# Comparing minibinder variants against regulatory protein AsnC

Target, regulatory protein AsnC: MDDLDVRLIDLFSTEPRIGVLEASRRLGVARGTVQARLDKLVERGVVTGWGPHLSPAALGYPVTAFLTLEIRQDAGTRPEDARAGGASGHDVVGEHLARIPEVLEAHTITGAGDLFARVVAGSNADLQRVIDRVLAHPAITRSSTVIALATQVGYRALPLVRAAAT

Starting binder: GPRHYALTIRIRLTPDSVSAVILRERAPPKKRDFEAFAASLDAVQDYYAAIEAGDAAGMERAASILRALARQPEEAGTNLTIEVIEE

Predicted complex (target, then binder):
Amino acid sequence: MDDLDVRLIDLFSTEPRIGVLEASRRLGVARGTVQARLDKLVERGVVTGWGPHLSPAALGYPVTAFLTLEIRQDAGTRPEDARAGGASGHDVVGEHLARIPEVLEAHTITGAGDLFARVVAGSNADLQRVIDRVLAHPAITRSSTVIALATQVGYRALPLVRAAAT
Amino acid sequence: GPRHYALTIRIRLTPDSVSAVILRERAPPKKRDFEAFAASLDAVQDYYAAIEAGDAAGMERAASILRALARQPEEAGTNLTIEVIEE
């Protein structure tokens, strides 16, 4: 990734509604160069989307919690877990989690637990109901939940662009 | 079948910090106590806000609420346990 790519990403990140024509003027390159570079960044998977950034809190979900889930050893072998092709237990639970809008991300992890999830809720009272939905899958045996008291750094990737100089 | 969970909220208070971990484990059916669950987390958040504000009276008010909630489990017959450790 070269200096033009860095400048391009920075410009479209800070002014996401800028047009290709105005971007080309700002960057001092032809419009076709801007479009070709954007297309390459998407093709290479550097740019994964163009949508707006959203605030869960402003959408009515100000509570953030982090869950560690433990899964039964026989998950994926029961009739209620059954899938063609013998899916793993964490894949089956992952599909369950993906159906829950309040689960913002989930990962299979190392260490003392099987899955780790970021969850949001409308209130502390609502958090108990959200956790109950998460734990509704029969393969989940235990959970450990912590709440975020304050967000010190929100999810972001833009600083990585400057660090990725080659 | 339905999924019934024992709940333990482990809360640790110090003069400059607060933590809470909600532990859930499968258990025989018992009543849920949504009000005590929410009240304990509200008080944990209030304790944190009081630390940030340097509000010792606010810290003590939140701690008093948590101590009261920790004394309830035998009376309620619920699947909720609140444990408070003050250091």

All structures and outcomes here were computed predictions, and none was measured in a lab.

## Arginine 24 to histidine

Changing binder arginine 24 to histidine greatly improved the modelled interface, and this candidate became the current lead. The starting binder could not be placed reliably on the target. Now His24, in the binder's second strand, lay against target Ile131 and Leu135, with its backbone hydrogen-bonded to that of target Ser143. A compact, largely neutral ring probably suited this hydrophobic patch better than a long, charged side chain.

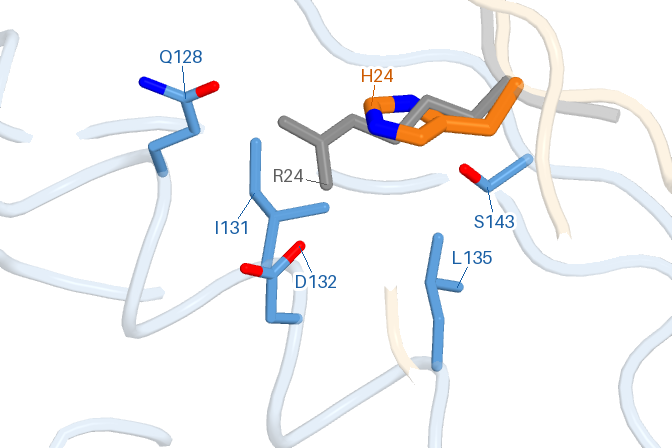
Arginine 24 to histidine, with the old side chain gray, the new one orange, and target residues including Ile131, Leu135 and Ser143 blue. These views use one predicted model apiece and draw its polar contacts as dashes; some don't hold up in repeat predictions, and the text doesn't count them.

## Tyrosine 5 to glutamate, phenylalanine 34 to tryptophan

This pair was predicted to bind far worse than the current lead and was dropped. In the binder's first strand, Tyr5 had rested on target Leu135 and hydrogen-bonded to the target Ile140 backbone, whereas Glu5 found no lasting partner. Binder Trp34 met target Gln128 as Phe34 had. The contacts pointed to position 5, although the edits were not separated.

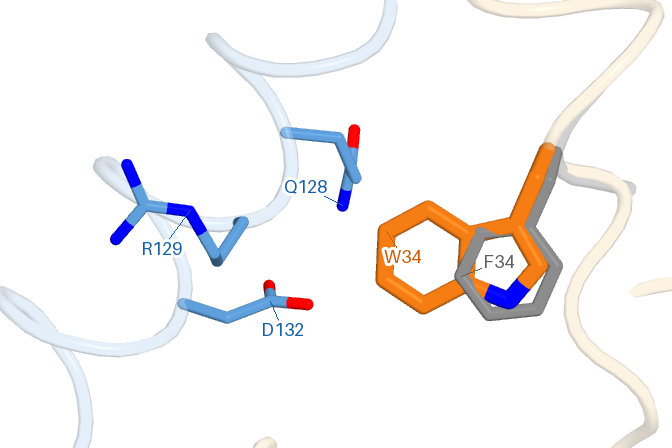
Phenylalanine 34 to tryptophan, with target Gln128, Arg129 and Asp132.

## Tyrosine 5 to glutamine

With glutamine at binder position 5, the modelled interface deteriorated sharply, so tyrosine stayed. Gln5 still reached target Leu135 but lost the bond to Ile140, and binder Arg26 stopped packing against target Thr141. New contacts with target Asn124, Leu127 and Ser143 did not compensate. A flexible amide was probably a poor substitute for a ring beside leucine.

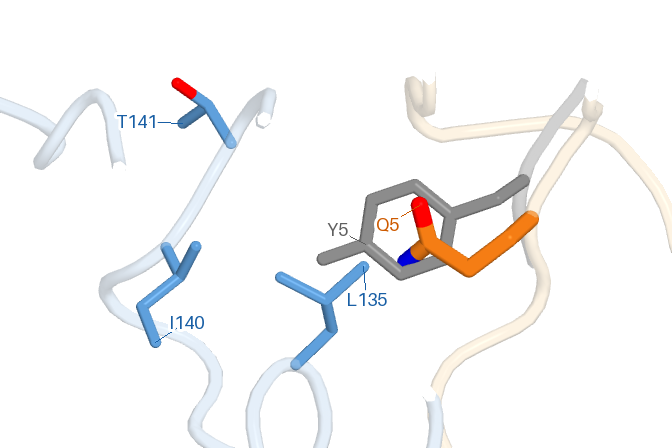
Tyrosine 5 to glutamine, with target Leu135, Ile140 and Thr141.

## Tyrosine 5 to serine

Serine at the same binder position gave much worse predicted binding and was set aside. It kept neither of tyrosine's contacts, presumably being too short and polar to cover target Leu135. Binder Leu41 picked up target Ile147, which was not enough to offset the loss.

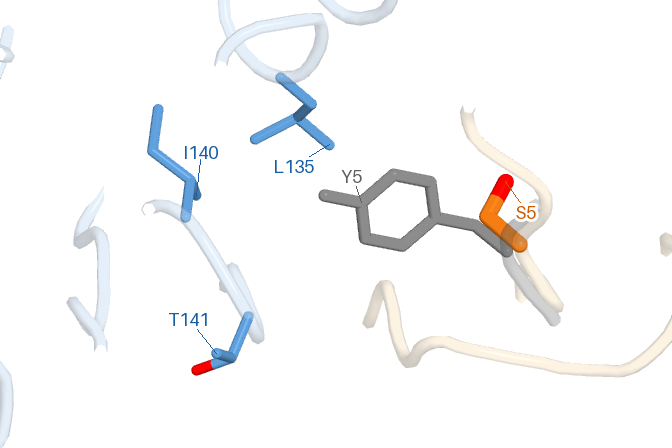
Tyrosine 5 to serine, with target Leu135, Ile140 and Thr141.

## Arginine 3 to proline, tyrosine 5 to phenylalanine

This candidate was predicted to bind better and became the current lead. In a binder loop, Pro3 settled against target Ala136, whereas Arg3 had made no consistent contact. Binder Phe5 stayed on target Leu135 while giving up the hydrogen bond to Ile140. That suggested tyrosine's ring mattered more than its hydroxyl, though neither edit could be credited alone.

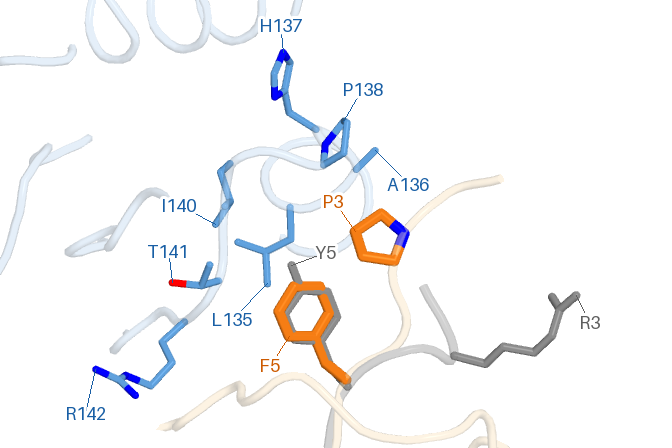
Arginine 3 to proline and tyrosine 5 to phenylalanine, with target residues including Leu135, Ala136 and Ile140.

## Phenylalanine 34 to valine, valine 44 to phenylalanine

The modelled interface deteriorated with these edits to the binder's first helix, and neither was kept. Phe44 packed against target Ile147 and Leu149, where Val44 had only grazed Leu149. However, Val34 merely brushed target Ala125 and Gln128, and binder Pro3 and Gln45 lost their contacts with target Ala136 and Ile147, respectively. The losses apparently outweighed the added packing.

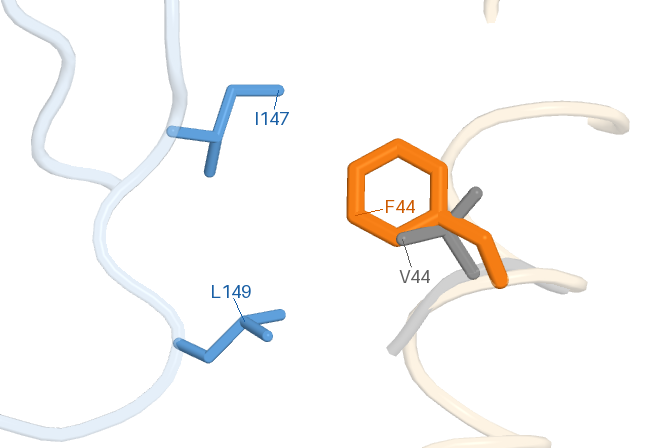
Valine 44 to phenylalanine, with target Ile147 and Leu149.

## Alanine 68 to serine

Predicted binding was essentially unchanged with Ser68, so the current lead stood. This position lay in the binder's second helix, where neither residue engaged the target steadily. A new hydrogen bond from the binder's Phe34 backbone to target Gln128 brought no evident benefit.

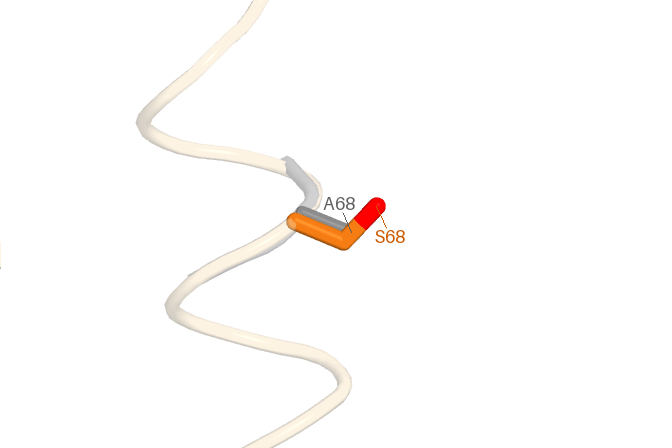
Alanine 68 to serine, with no target residue near enough to draw.

## Aspartate 33 to threonine

Threonine at this binder loop position left the modelled interface about level and was not adopted. Asp33 had skimmed target Gln128, while Thr33 hydrogen-bonded to it through the backbone. Neither that bond nor the removal of a negative charge seemed to matter much.

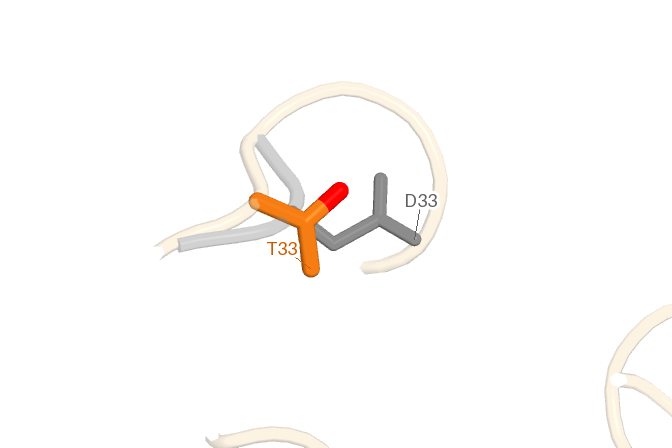
Aspartate 33 to threonine, with no target residue within drawing range.

## Valine 21 to tyrosine, alanine 38 to phenylalanine

Predicted binding was far worse for this pair, which was discarded. On the binder's second strand, Tyr21 replaced valine's faint contacts with packing on target Ser144 and Val146 and a hydrogen bond to Ser144. In the first helix, Phe38 spread beyond alanine's partner, target Ala125, to Asn124 and Gln128. Binder Gln45 lost target Ile147, but contacts mostly grew and did not explain the result.

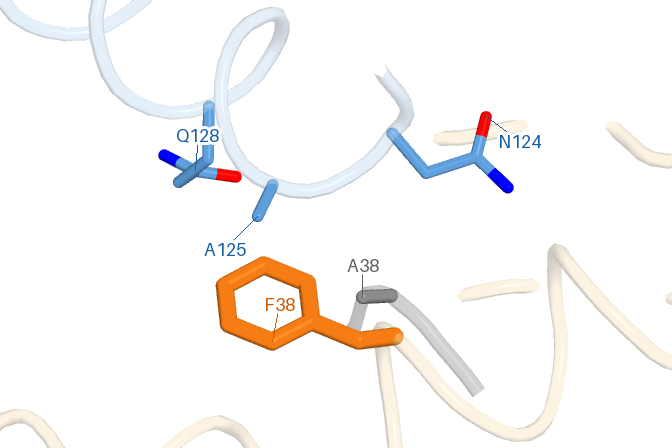
Alanine 38 to phenylalanine, with target Asn124, Ala125 and Gln128.

## Alanine 20 to glycine, leucine 23 to phenylalanine

These edits to the binder's second strand made no appreciable difference to predicted binding and were not carried forward. Gly20, like alanine, only brushed target Thr145 and Val146. Phe23 lay on target Ser144 as leucine had, and that small polar residue probably offered a larger ring little more.

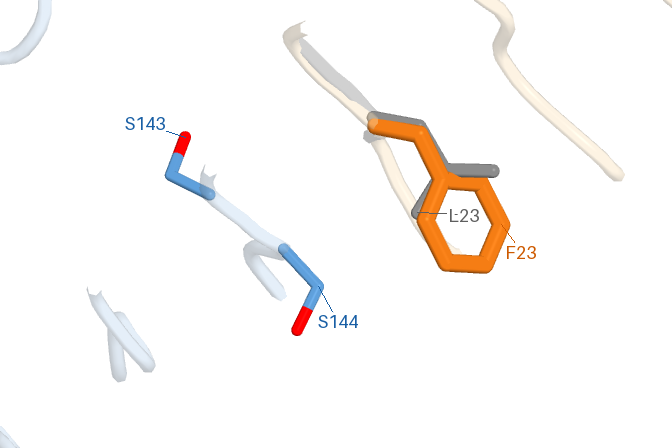
Leucine 23 to phenylalanine, with target Ser143 and Ser144.

## Aspartate 42 to serine, tyrosine 48 to leucine

The modelled interface deteriorated greatly, leaving the current lead in place. In the binder's first helix, Ser42 preserved aspartate's hydrogen bond to target Asn124. Leu48 reached only target Leu149, whereas tyrosine had also covered Ala150, and binder Gln45 lost target Ile147. Reduced coverage there was a plausible cause, though the lost charge at position 42 could also have contributed.

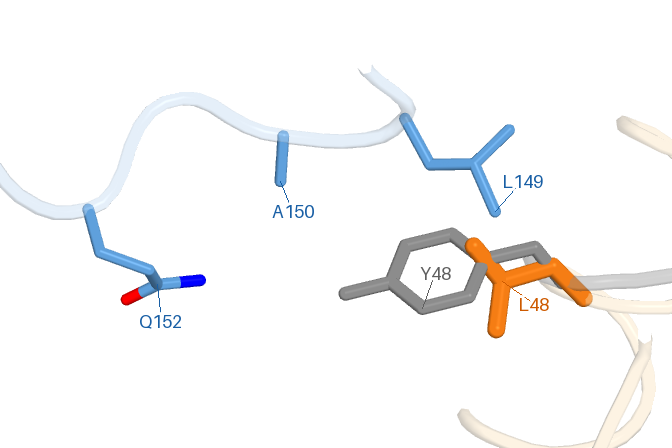
Tyrosine 48 to leucine, with target Leu149, Ala150 and Gln152.

## Isoleucine 22 to serine

The Ser22 candidate was predicted to bind worse, so isoleucine remained. The backbone hydrogen bond between this binder strand position and target Thr145 survived, but the packing against that threonine disappeared. Strand pairing seemed to benefit from a nonpolar side chain alongside it, and branched isoleucine also generally favors strands more than serine does.

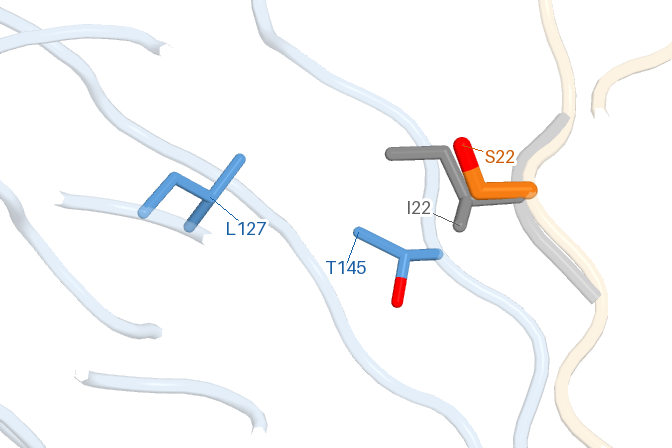
Isoleucine 22 to serine, with target Leu127 and Thr145.

## Arginine 26 to glutamine, valine 44 to tryptophan

Together these edits made predicted binding much worse, and both were dropped. Binder Arg26, in the second strand, had hydrogen-bonded to the backbone of target Pro138 and Ile140 and leaned on Thr141, while binder Val44 had grazed target Leu149. The candidate had no reliable placement, so a shorter reach at 26 could not be distinguished from crowding at 44.

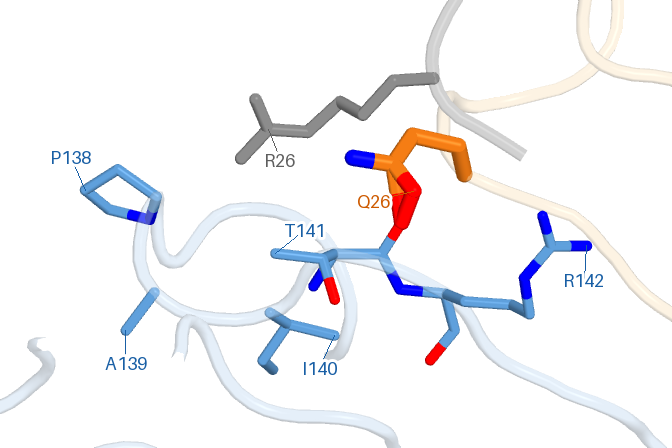
Arginine 26 to glutamine, with target Pro138 through Arg142.

## Phenylalanine 5 to lysine, histidine 24 to asparagine

Here the modelled interface deteriorated severely, and the current lead was retained. Binder Lys5 lost phenylalanine's hold on target Leu135, and binder Pro3 left target Ala136. Binder Asn24 kept target Leu135 and the backbone bond to Ser143 but no longer reached Ile131. Removing both rings probably left this hydrophobic patch poorly covered.

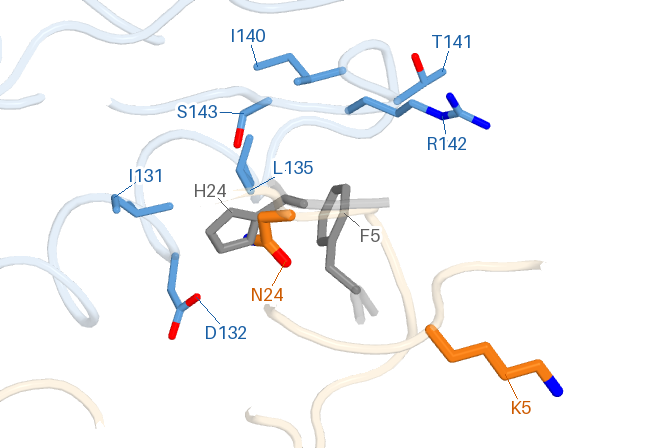
Phenylalanine 5 to lysine and histidine 24 to asparagine, with target residues including Ile131, Leu135 and Ser143.

## Arginine 26 to tyrosine

With Tyr26 the binder was predicted to bind worse, so arginine stayed. The ring still rested on target Thr141, but the hydrogen bonds to the Pro138 and Ile140 backbone were gone. Arginine's long, flexible side chain was probably better at donating bonds to the carbonyls of this target loop.

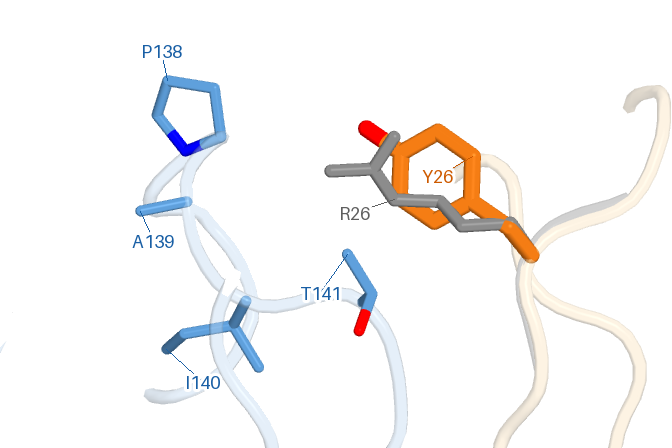
Arginine 26 to tyrosine, with target Pro138 through Thr141.

## Valine 18 to tryptophan, arginine 26 to tyrosine

This combination was predicted to bind far worse and was not kept. Binder Val18, in the second strand, had only lightly touched target Leu149, and the candidate's placement was too uncertain to read new contacts. Because Tyr26 alone had cost less, the bulky tryptophan probably added a penalty.

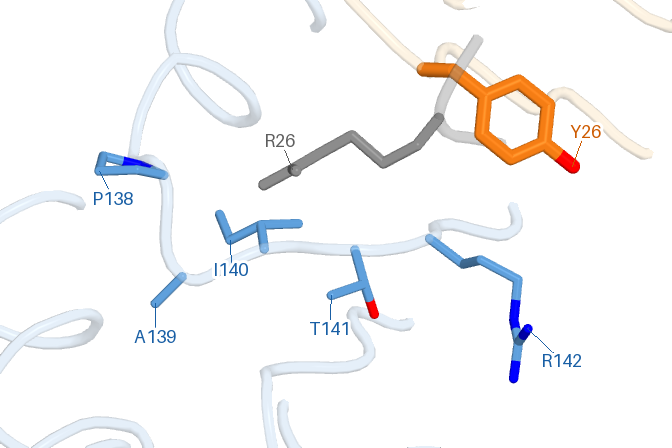
Arginine 26 to tyrosine, with the candidate laid onto the current lead's pose beside target Pro138 through Arg142.

## Glutamate 25 to isoleucine

Isoleucine at binder position 25 caused a large deterioration in the modelled interface and was rejected. Glu25, in the second strand, had lain against target Arg142, whereas Ile25 only skimmed it and Thr141. Binder Arg26 also lost its packing on target Thr141. Glutamate's negative charge may have suited the target arginine, although no salt bridge was seen.

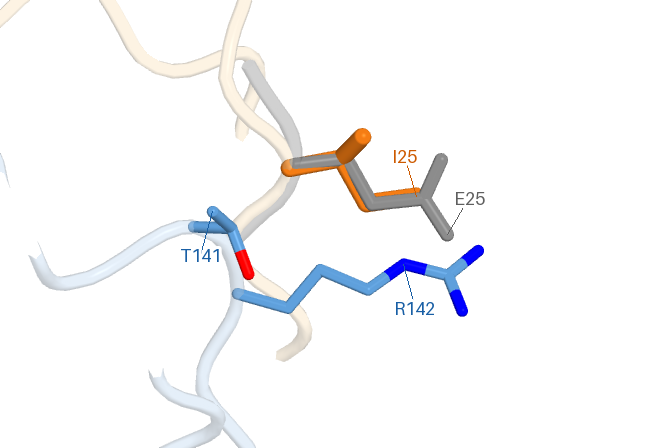
Glutamate 25 to isoleucine, with target Thr141 and Arg142.

## Leucine 7 to isoleucine, phenylalanine 34 to proline

The modelled interface improved, making this candidate the current lead. In the binder's first strand, Ile7 grazed target Gln128 just as leucine had, and binder Pro34 touched Gln128 less than phenylalanine had. The contacts did not explain the gain. Proline often fits well at the start of a helix, where this one sat, but neither edit was tested alone.

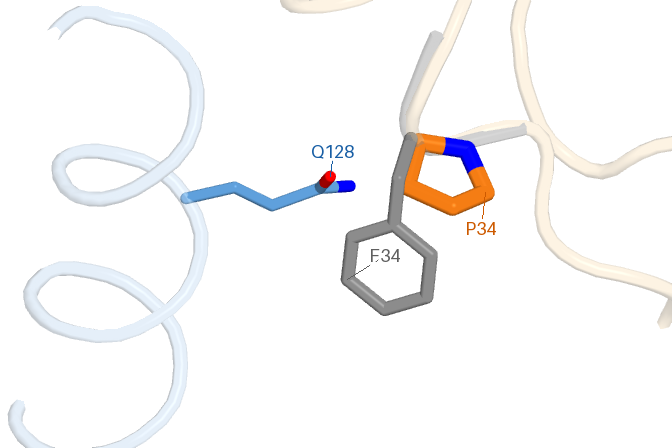
Phenylalanine 34 to proline, with target Gln128.

## The best design and what the target favored

That last candidate was the best overall, predicted to bind far better than the start. It carried Pro3, Phe5, Ile7, His24 and Pro34.

Final binder: GPPHFAITIRIRLTPDSVSAVILHERAPPKKRDPEAFAASLDAVQDYYAAIEAGDAAGMERAASILRALARQPEEAGTNLTIEVIEE

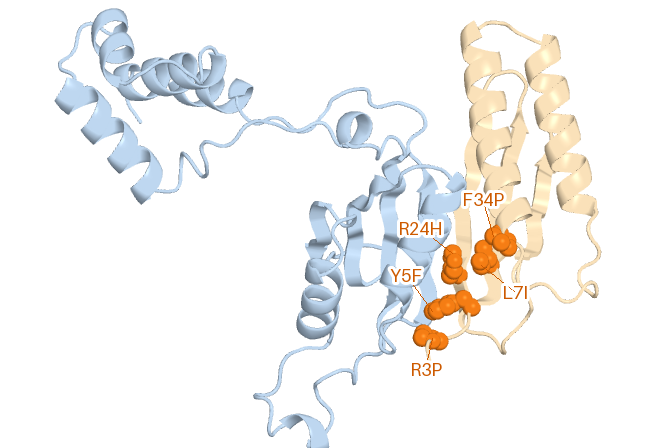
The whole final complex, with the target pale blue, the binder pale orange and side chains that differ from the start as orange spheres.

The predictions favored a binder strand paired with the target's strand, with backbone bonds from binder Ile22, His24 and Arg26 to target Thr145, Ser143 and Thr141, respectively. The preferred binder side chains were a branched nonpolar one at 22, a compact ring at 24, glutamate at 25 beside target Arg142, and a long hydrogen-bond donor at 26, despite the like charge of nearby target Arg72. Alongside that strand, they favored an aromatic ring at binder position 5 over target Leu135, with Pro3 on target Ala136.

The binder's first helix supplied further contacts: Phe37 on target Gln128, Ala38 on target Ala125, and Leu41, Asp42 and Gln45 around target Asn124. Gln45 also reached target Ile147, and Tyr48 covered target Leu149 and Ala150. In the preceding binder loop, Arg32 formed a salt bridge with target Asp132. None of these positions was edited alone, so their preferences were less certain.

The predictions disfavored arginine at binder position 24, nonaromatic polar residues at 5, serine at 22, isoleucine at 25 and tyrosine at 26. Candidates with large aromatics at 18, 21, 38 or 44 also fared worse, though each carried two edits. Covering the target's hydrophobic patch and supporting the strand pairing appeared to count for more than adding contacts.